# Design review: a nanobody against a willow pentacotripeptide-repeat region

The starting design is a nanobody (VHH) that lies across a largely helical surface of its target, the pentacotripeptide-repeat region of a PRORP domain-containing protein from Salix viminalis. All structures and binding effects here are computed, and none is measured.

Target sequence: MKTRGCKPDVFSYNILINGYCKAKRIDEAKQLLNEMIHQGLTPNNVSYNTLIHGLCQLGYLREAHNLFKNMHTNGNLPNTYTYSILLDGLCKQGYLGKAFGLFRTMQSTYSKPNLVMYNILIDALCKSGNLRDARKLFSELFVKGLRPNAQIYTTIINGFVKKDC

Starting nanobody: QVQLQESGGGLVQPGGSLRLSCAASGSISKNQLMGWYRQTPGNQRELVATITYKGIPNYADSLKGRFTISRENAENTVYLQMNSLKPEDTAIYYCKYIVFDEETWLLDYWGQGTQVTVSS

Predicted structure:
């Protein structure tokens, strides 16, 4: 181990947290976040986002939500990536209502919403058969002065083409 | 179900001070975060400061030391003390109220904004 040396820094903890998340050892990943704090280090957005992403991938949405709340109280305010991984997690577990609520709240904070978030929601609506709502959300991009990227067009085409044989 | 009323904005000379206040009314939750954001024309709203119900503050890095956020829970009011004001602090200042909820995960409410103008 490096000296300054020999003590892990936040970057080192983030690598370990990610490794345990990928190995599906989420309890150990959570323990590393707590250990970081007890060592006098301050977790950053990467620390929280890595663990939140791992929790979402494993379906632990209540725990992901608790970390999301803790980000606000600890002064590590969520960024657009944080919202994207939460939206994706909610959509993949079928919680479209919660995903929309979170999306609308995020829109009120940022005047130029992330195209990745639009794609996540449009894809989820298409897959659930809500094509009217998917089209409405796609049209919202133009009202807000945004231009769909190739991914959003692919998502819409795939969603609407599948209704035709 | 939360209404926010900002006050305390106005015109001030460079180096001057202003104190903004934001009173929250309606269905107030102790599971809340309140804060101040500011916006100049053509830009996104930027964080200024937040404060938890327990009074734990957080500040944007660029504003640390000049601005102080505080709260009075008996009045459901947060304050932003702005000292050593500069012309670049000219903006509309918005109060924000965030509540964490199991149904929607997060709800937020914005005030109408109060103008702060620092003359050159």
């Amino acid at each position: 181990m490096k000296t300054r040396g020999c003590k892990p820094d936040v970057f080192s903890y983030n690598i370990l947290i990610n490794g345990y998340c990928k190995a599906k050892r989420i309890d150990e990943a959570k323990q590393l976040l707590n250990e970081m704090i007890h060592q006098g280090l301050t977790p950053n957005n990467v620390s929280y986002n890595t663990l939140i992403h791992g929790l979402c991938q494993l379906g632990y949405l209540r725990e992901a939500h608790n970390l999301f709340k803790n980000m606000h109280t600890n002064g590590n305010l969520p960024n657009t990536y944080t919202y994207s991984i939460l939206l994706d997690g909610l959509c993949k577990q079928g919680y479209l209502g919660k995903a929309f609520g979170l999306f609308r709240t995020m829109q009120s904070t940022y005047s130029k919403p992330n195209l990745v978030m639009y794609n996540i929601l449009i894809d989820a609506l298409c897959k659930s058969g809500n094509l009217r709502d998917a089209r409405k959300l796609f049209s919202e991009l133009f009202v807000k002065g945004l231009r769909p990227n190739a991914q959003i067009y692919t998502t819409i085409i795939n969603g609407f083409v599948k209704k035709d044989c | 179900q939360v209404q926010l009323q900002e006050s305390g904005g106005g015109l001030v000379q460079p180096g001057g001070s202003l104190r903004l206040s934001c009173a929250a009314s309606g269905s107030i939750s102790k599971n809340q975060l309140m804060g101040w954001y500011r916006q100049t024309p053509g830009n996104q709203r930027e964080l200024v400061a937040t404060i938890t119900y327990k009074g734990i503050p957080n500040y944007a890095d660029s504003l640390k030391g000049r601005f102080t956020i505080s709260r009075e829970n008996a009045e459901n009011t947060v304050y932003l003390q702005m000292n050593s004001l500069k012309p670049e602090d000219t903006a509309i200042y918005y109060c924000k109220y965030i509540v964490f909820d199991e149904e929607t995960w997060l709800l937020d409410y914005w005030g109408q904004g109060t103008q702060v103008t620092v003359s050159s």

Numbering is sequential along each chain, rather than by an antibody scheme, and substitutions always refer to the binder.

CDR3 supplies most of the contacts. Its Trp105 sits among target Leu61, His65, Leu86, Leu90 and Lys98, with a backbone hydrogen bond to His65. Binder Leu106 meets target Phe68, Leu102 and Thr105, while binder Phe100 rests against target Lys69 and His72. Binder Lys96 hydrogen-bonds to target Thr109, and binder Asp108 and Trp110 to target Ser108. Elsewhere, the binder's Leu33, Leu47 and Thr52 touch the target's His72, Leu77 and Thr73, respectively.

Each design is compared with the reference, the best design up to that point, beginning with this one.

## 1. F100E

With F100E, predicted affinity falls. Binder Phe100 lies against target Lys69 and His72, whereas the glutamate design has no reliable docked structure. A carboxylate might pair with lysine, but that apparently cannot replace a broad nonpolar ring. Phe100 stays.

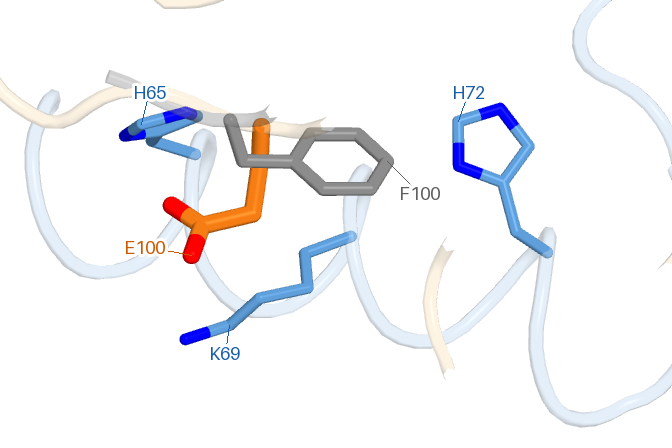
F100E near target His65, Lys69 and His72, with the old side chain gray, the new one orange and target residues blue. Only one of the repeated predictions is pictured each time, with dashes for its possible hydrogen bonds; the text goes by what most predictions agree on, which may be fewer bonds.

## 2. F100Q/E103R/L106D

Computed binding goes down with F100Q/E103R/L106D, and the binder's placement becomes uncertain. The design removes the ring beside target Lys69 and His72, reverses a charge near target Lys98, and puts an acid where leucine meets target Phe68 and Leu102. Any of these could contribute, and none is kept.

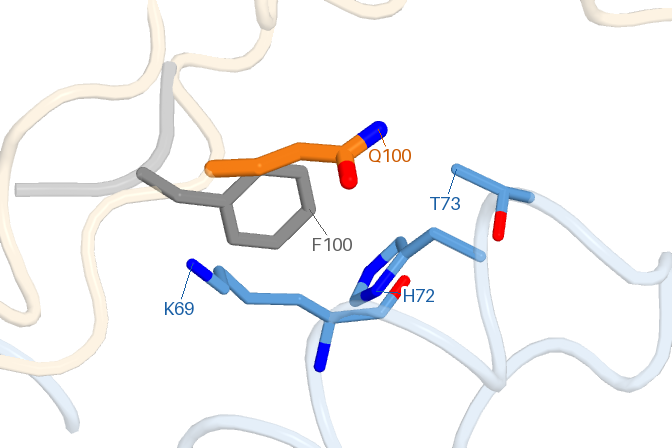
F100Q beside target Lys69, His72 and Thr73, with the variant overlaid on the earlier pose.

## 3. D101H

D101H is predicted to be harmful. Binder Asp101 only grazes target His65, yet with histidine the complex cannot be modelled with confidence. So slight a contact does not explain the loss, and aspartate remains.

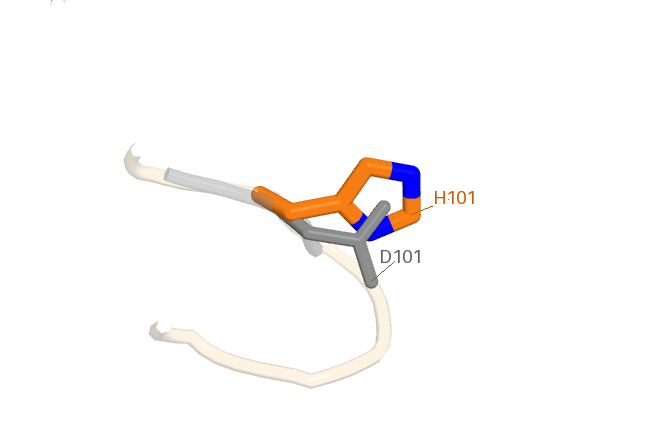
D101H, with no target residue close enough to draw.

## 4. L107M

L107M leaves predicted affinity about the same. Neither leucine nor methionine holds a lasting contact with the target, so this exchange of nonpolar side chains has little to act on. The reference keeps Leu107.

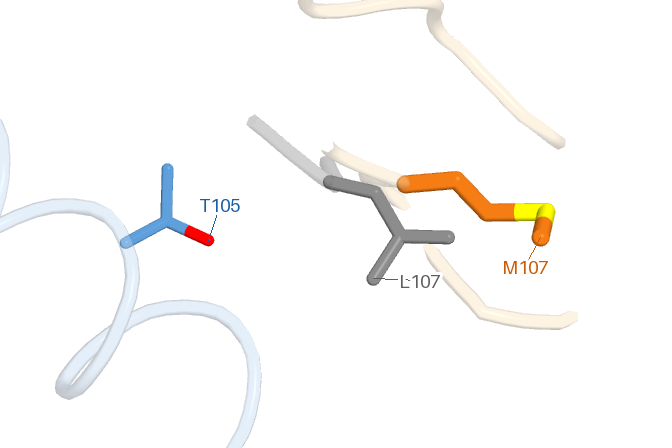
L107M and target Thr105.

## 5. L33S/E102G/T104R

Predicted affinity falls for L33S/E102G/T104R, which has no dependable binding geometry. In the reference, binder Leu33 contacts target His72, binder Glu102 brushes target Lys98, and binder Thr104 makes no persistent contact. Lost packing, a looser loop or the added positive charge could each be responsible. All three substitutions are dropped.

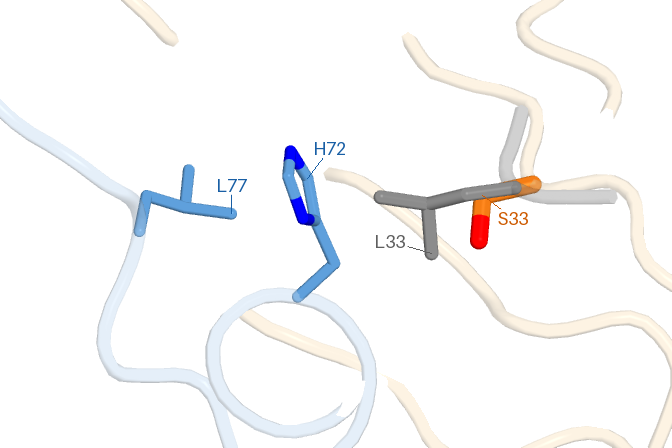
L33S near target His72 and Leu77, with the variant superimposed on the earlier pose.

## 6. D108E

D108E sends computed binding down. Binder Asp108 touches target Thr105 and hydrogen-bonds to target Ser108, while the glutamate design fails to dock convincingly. The charge is unchanged, so the extra length may be hard to fit against this helix. Aspartate is retained.

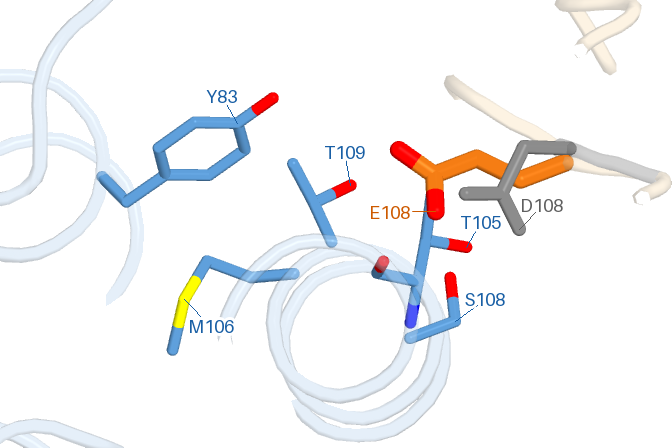
D108E, overlaid on the earlier pose, with target Tyr83, Thr105, Met106, Ser108 and Thr109.

## 7. E102W

With E102W, predicted affinity rises. Binder Glu102 only skims target Lys98, but tryptophan spreads across target Leu61, Arg62, His65 and Lys98. Its large ring suits both leucine and the hydrocarbon stems of basic residues, and the added coverage probably accounts for the gain, although binder Trp105 gives up its own contact with Leu61. This design becomes the reference.

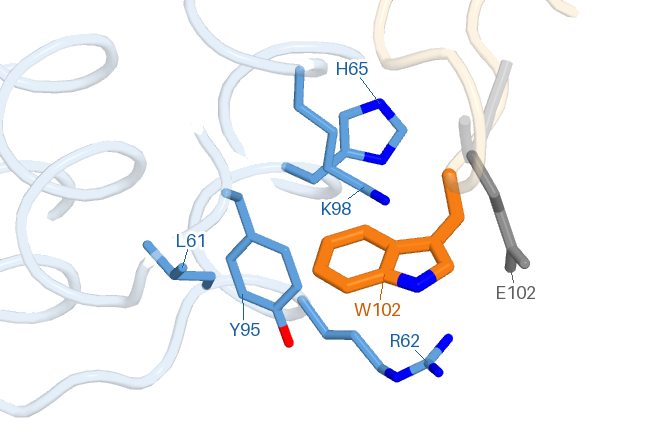
E102W among target Leu61, Arg62, His65, Tyr95 and Lys98.

## 8. D108A

D108A is predicted to be harmless. In the current reference, binder Asp108 only lightly touches target Thr105 and Ser108, and alanine keeps a faint contact with Thr105. The carboxylate seems dispensable, but removing it gains nothing, so it stays.

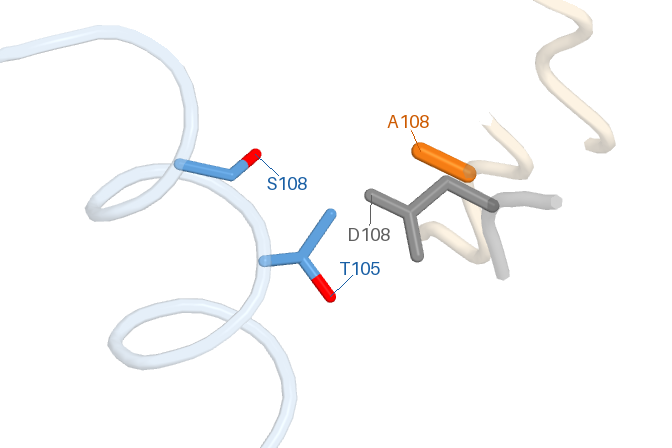
D108A beside target Thr105 and Ser108.

## 9. F100H

Computed binding goes down with F100H. Binder Phe100 now contacts target Phe68 as well as Lys69 and His72, and histidine leaves the docking unresolved. Together with the glutamate result, this suggests that the site needs a nonpolar face that a smaller, polar ring cannot supply. Phenylalanine is kept.

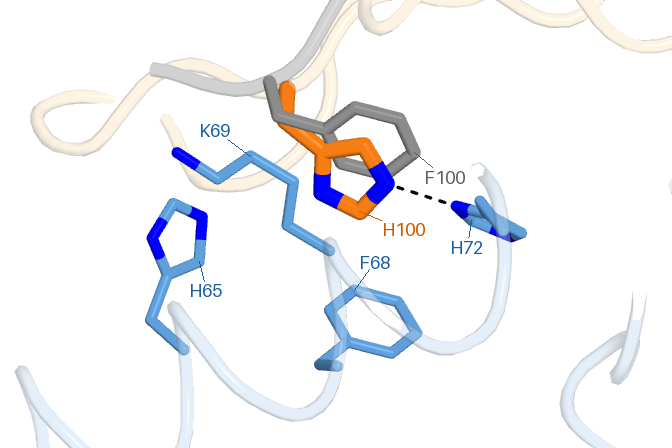
F100H with target His65, Phe68, Lys69 and His72.

## 10. D101N

Predicted affinity holds roughly level with D101N. Asparagine, like aspartate, just reaches target His65. Since this neutral residue of similar shape is tolerated and histidine is not, size or loop geometry may matter more here than charge. The reference is unchanged.

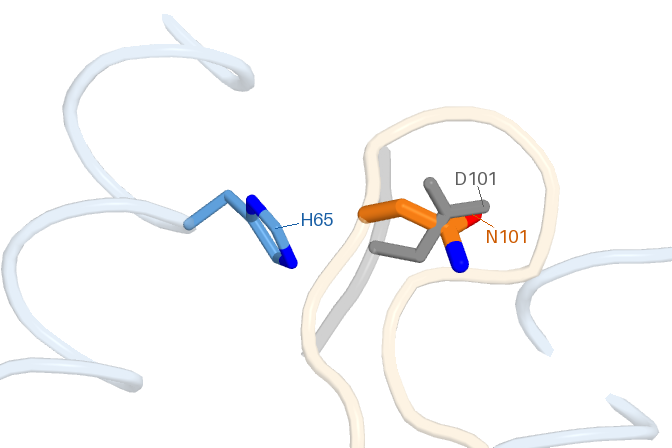
D101N next to target His65.

## 11. L106V

L106V is predicted to be helpful. In the reference, binder Leu106 meets target Phe68 and Thr105. Valine keeps both and recovers the contact with target Leu102 seen in the starting design. A shorter nonpolar side chain may let the loop settle closer to the helices. Val106 joins Trp102 in the new reference.

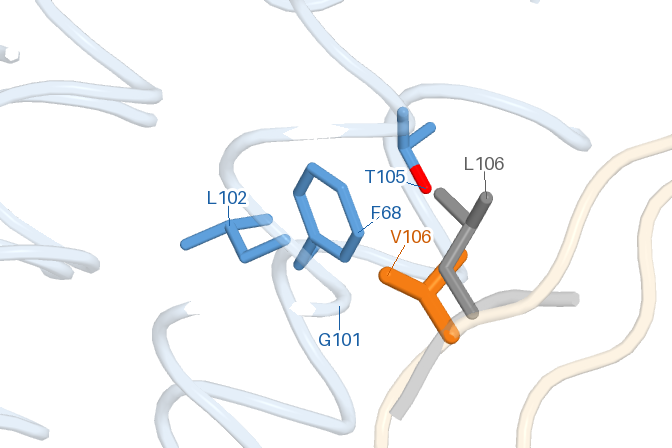
L106V against target Phe68, Gly101, Leu102 and Thr105.

## 12. W105Q

Predicted affinity falls sharply with W105Q. Binder Trp105 sits against target His65, Leu90, Lys98 and Leu102 and makes a backbone hydrogen bond to His65. With glutamine, no trustworthy complex emerges. A flexible polar side chain is probably a poor filler for this largely hydrophobic pocket, and the substitution is discarded.

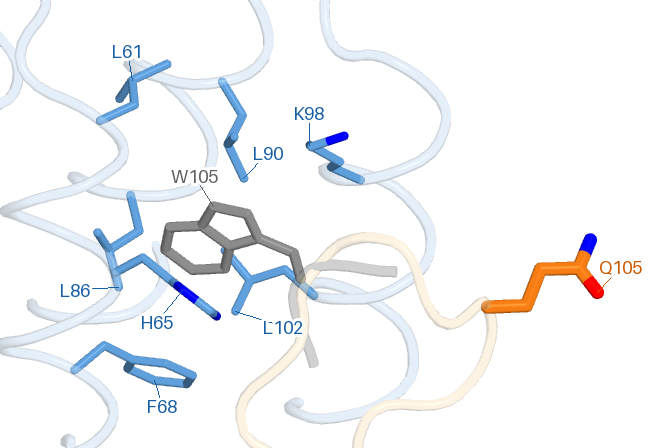
W105Q, superimposed on the earlier pose, with target Leu61, His65, Phe68, Leu86, Leu90, Lys98 and Leu102.

## 13. L33G

L33G lowers computed binding. Leu33, in the binder's CDR1, leans on target His72, and glycine has no side chain to maintain that contact. This fits the decline in design 5, which also shortens this residue, though it does not clear that design's other substitutions. Leucine stays.

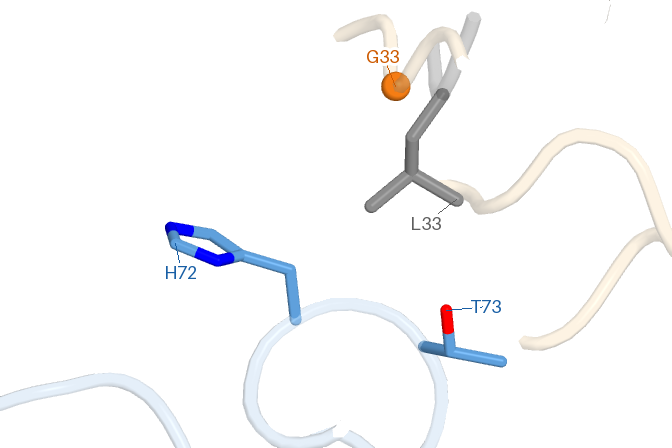
L33G near target His72 and Thr73.

## 14. W105F

Computed binding goes up with W105F. Phenylalanine preserves the backbone hydrogen bond to target His65 and tryptophan's contacts with His65, Leu90, Lys98 and Leu102, and adds target Phe68 and Leu86. The smaller ring appears to fit the pocket more closely. Farther away, binder Asn58 gains a hydrogen bond to the backbone of target Thr73 and a contact with target Gly75. Phe105 is carried forward.

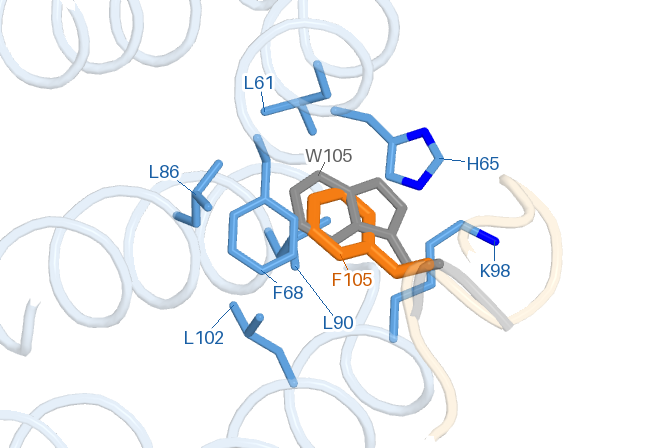
W105F among target Leu61, His65, Phe68, Leu86, Leu90, Lys98 and Leu102.

## 15. F105I

F105I is predicted to be very harmful. Isoleucine keeps the backbone hydrogen bond to target His65 but loses target Phe68 and Leu86, and the binder shifts. Binder Leu33 leaves target His72, and hydrogen bonds from binder Asn31 and Gln44 to target Lys69 and Ser111 break. New contacts, including one from binder Ile56 to target Gly75, do not compensate.

Tryptophan also misses Phe68 and Leu86 in the preceding reference, so their loss is unlikely to be the whole cause. The pocket seems to need a flat aromatic ring, beyond hydrophobicity alone. Phe105 remains.

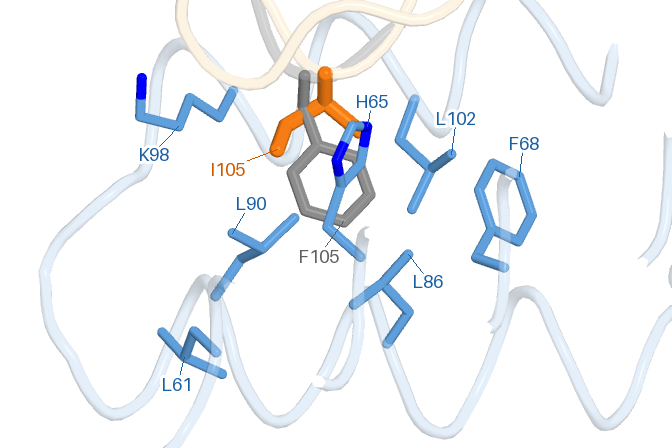
F105I with target Leu61, His65, Phe68, Leu86, Leu90, Lys98 and Leu102.

## 16. T52S/N58V/I98L

Predicted affinity rises with T52S/N58V/I98L. Binder Ser52 keeps threonine's contact with target Thr73 and adds a hydrogen bond to its backbone. Binder Val58 gives up asparagine's bond to that backbone but covers target Leu77 as well as Gly75. Binder Leu98 rests on target His72, which isoleucine only grazes.

Elsewhere, binder Asn31 and Tyr37 gain contacts with target Lys69 and Thr109, respectively. Binder Lys54 gains a hydrogen bond to target Asn74, while binder Trp110 loses its bond to target Ser108. Closer packing around the helix end and adjoining loop may explain the gain, but no single substitution can be credited. All three enter the reference.

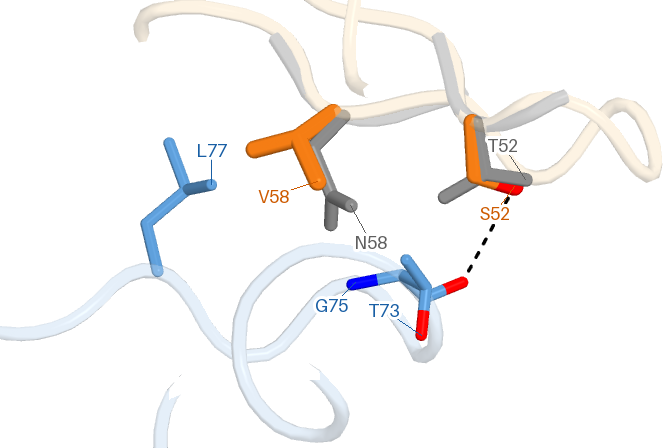
N58V and T52S near target Thr73, Gly75 and Leu77, with the old binder overlaid on the new pose.

## 17. D108N

D108N makes little difference to computed binding. Asparagine reproduces aspartate's contact with target Thr105 and its hydrogen bond to target Ser108, again suggesting that the charge is unnecessary. The substitution is not adopted.

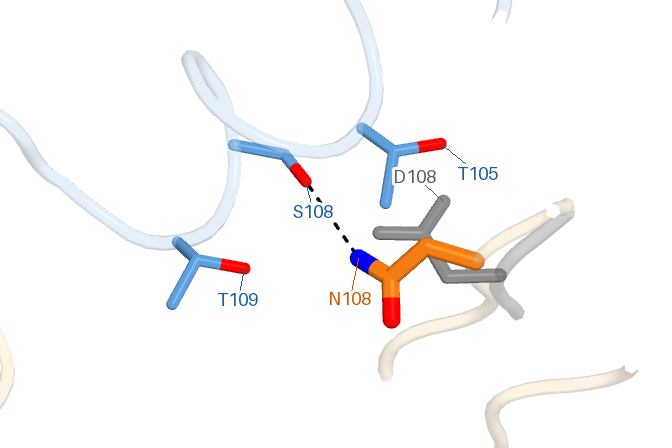
D108N beside target Thr105, Ser108 and Thr109.

## 18. D108S

With D108S, predicted affinity is essentially unchanged. Serine still hydrogen-bonds to target Ser108 but no longer rests on target Thr105. Binder Trp110 regains its bond to target Ser108, while binder Lys54 loses its bond to target Asn74, and these changes may offset each other. The reference keeps Asp108.

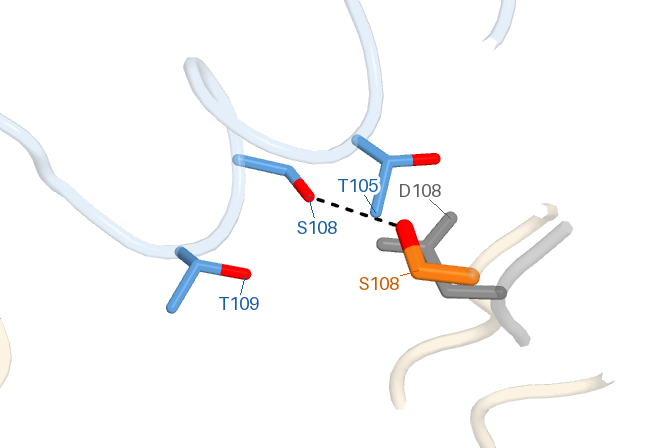
D108S with target Thr105, Ser108 and Thr109.

## The final design and what the target favors

Design 16 is the best overall, carrying T52S/N58V/I98L/E102W/W105F/L106V. Its predicted binding is far better than that of the start, and its interface is modelled with confidence.

Final nanobody: QVQLQESGGGLVQPGGSLRLSCAASGSISKNQLMGWYRQTPGNQRELVATISYKGIPVYADSLKGRFTISRENAENTVYLQMNSLKPEDTAIYYCKYLVFDWETFVLDYWGQGTQVTVSS

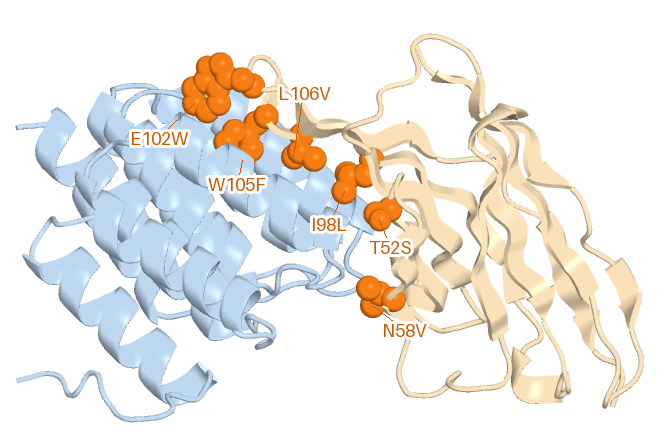
The final complex, with the target pale blue, the binder pale orange and side chains that differ from the start shown as orange spheres.

The predictions favor an aromatic and hydrophobic CDR3. At binder position 105, phenylalanine is the best residue tried for the pocket formed by target His65, Phe68, Leu86, Leu90, Lys98 and Leu102. Binder Trp102 covers the neighboring patch around target Leu61, Arg62 and Tyr95, and a compact valine at binder position 106 fits between target Phe68, Leu102 and Thr105.

Around target His72, the predictions favor keeping binder Phe100 and Leu33. Binder Leu98, Ser52 and Val58 are supported as a set, providing nonpolar contact with target His72, Gly75 and Leu77 and a hydrogen bond to the target's Thr73 backbone. Binder position 108 accepts small or medium side chains without needing a charge, and the conservative changes at 101 and 107 are neutral.

In the binder, the predictions argue against nonaromatic residues at 105, polar replacements at 100, removing the side chain at 33, and the larger histidine at 101 or glutamate at 108.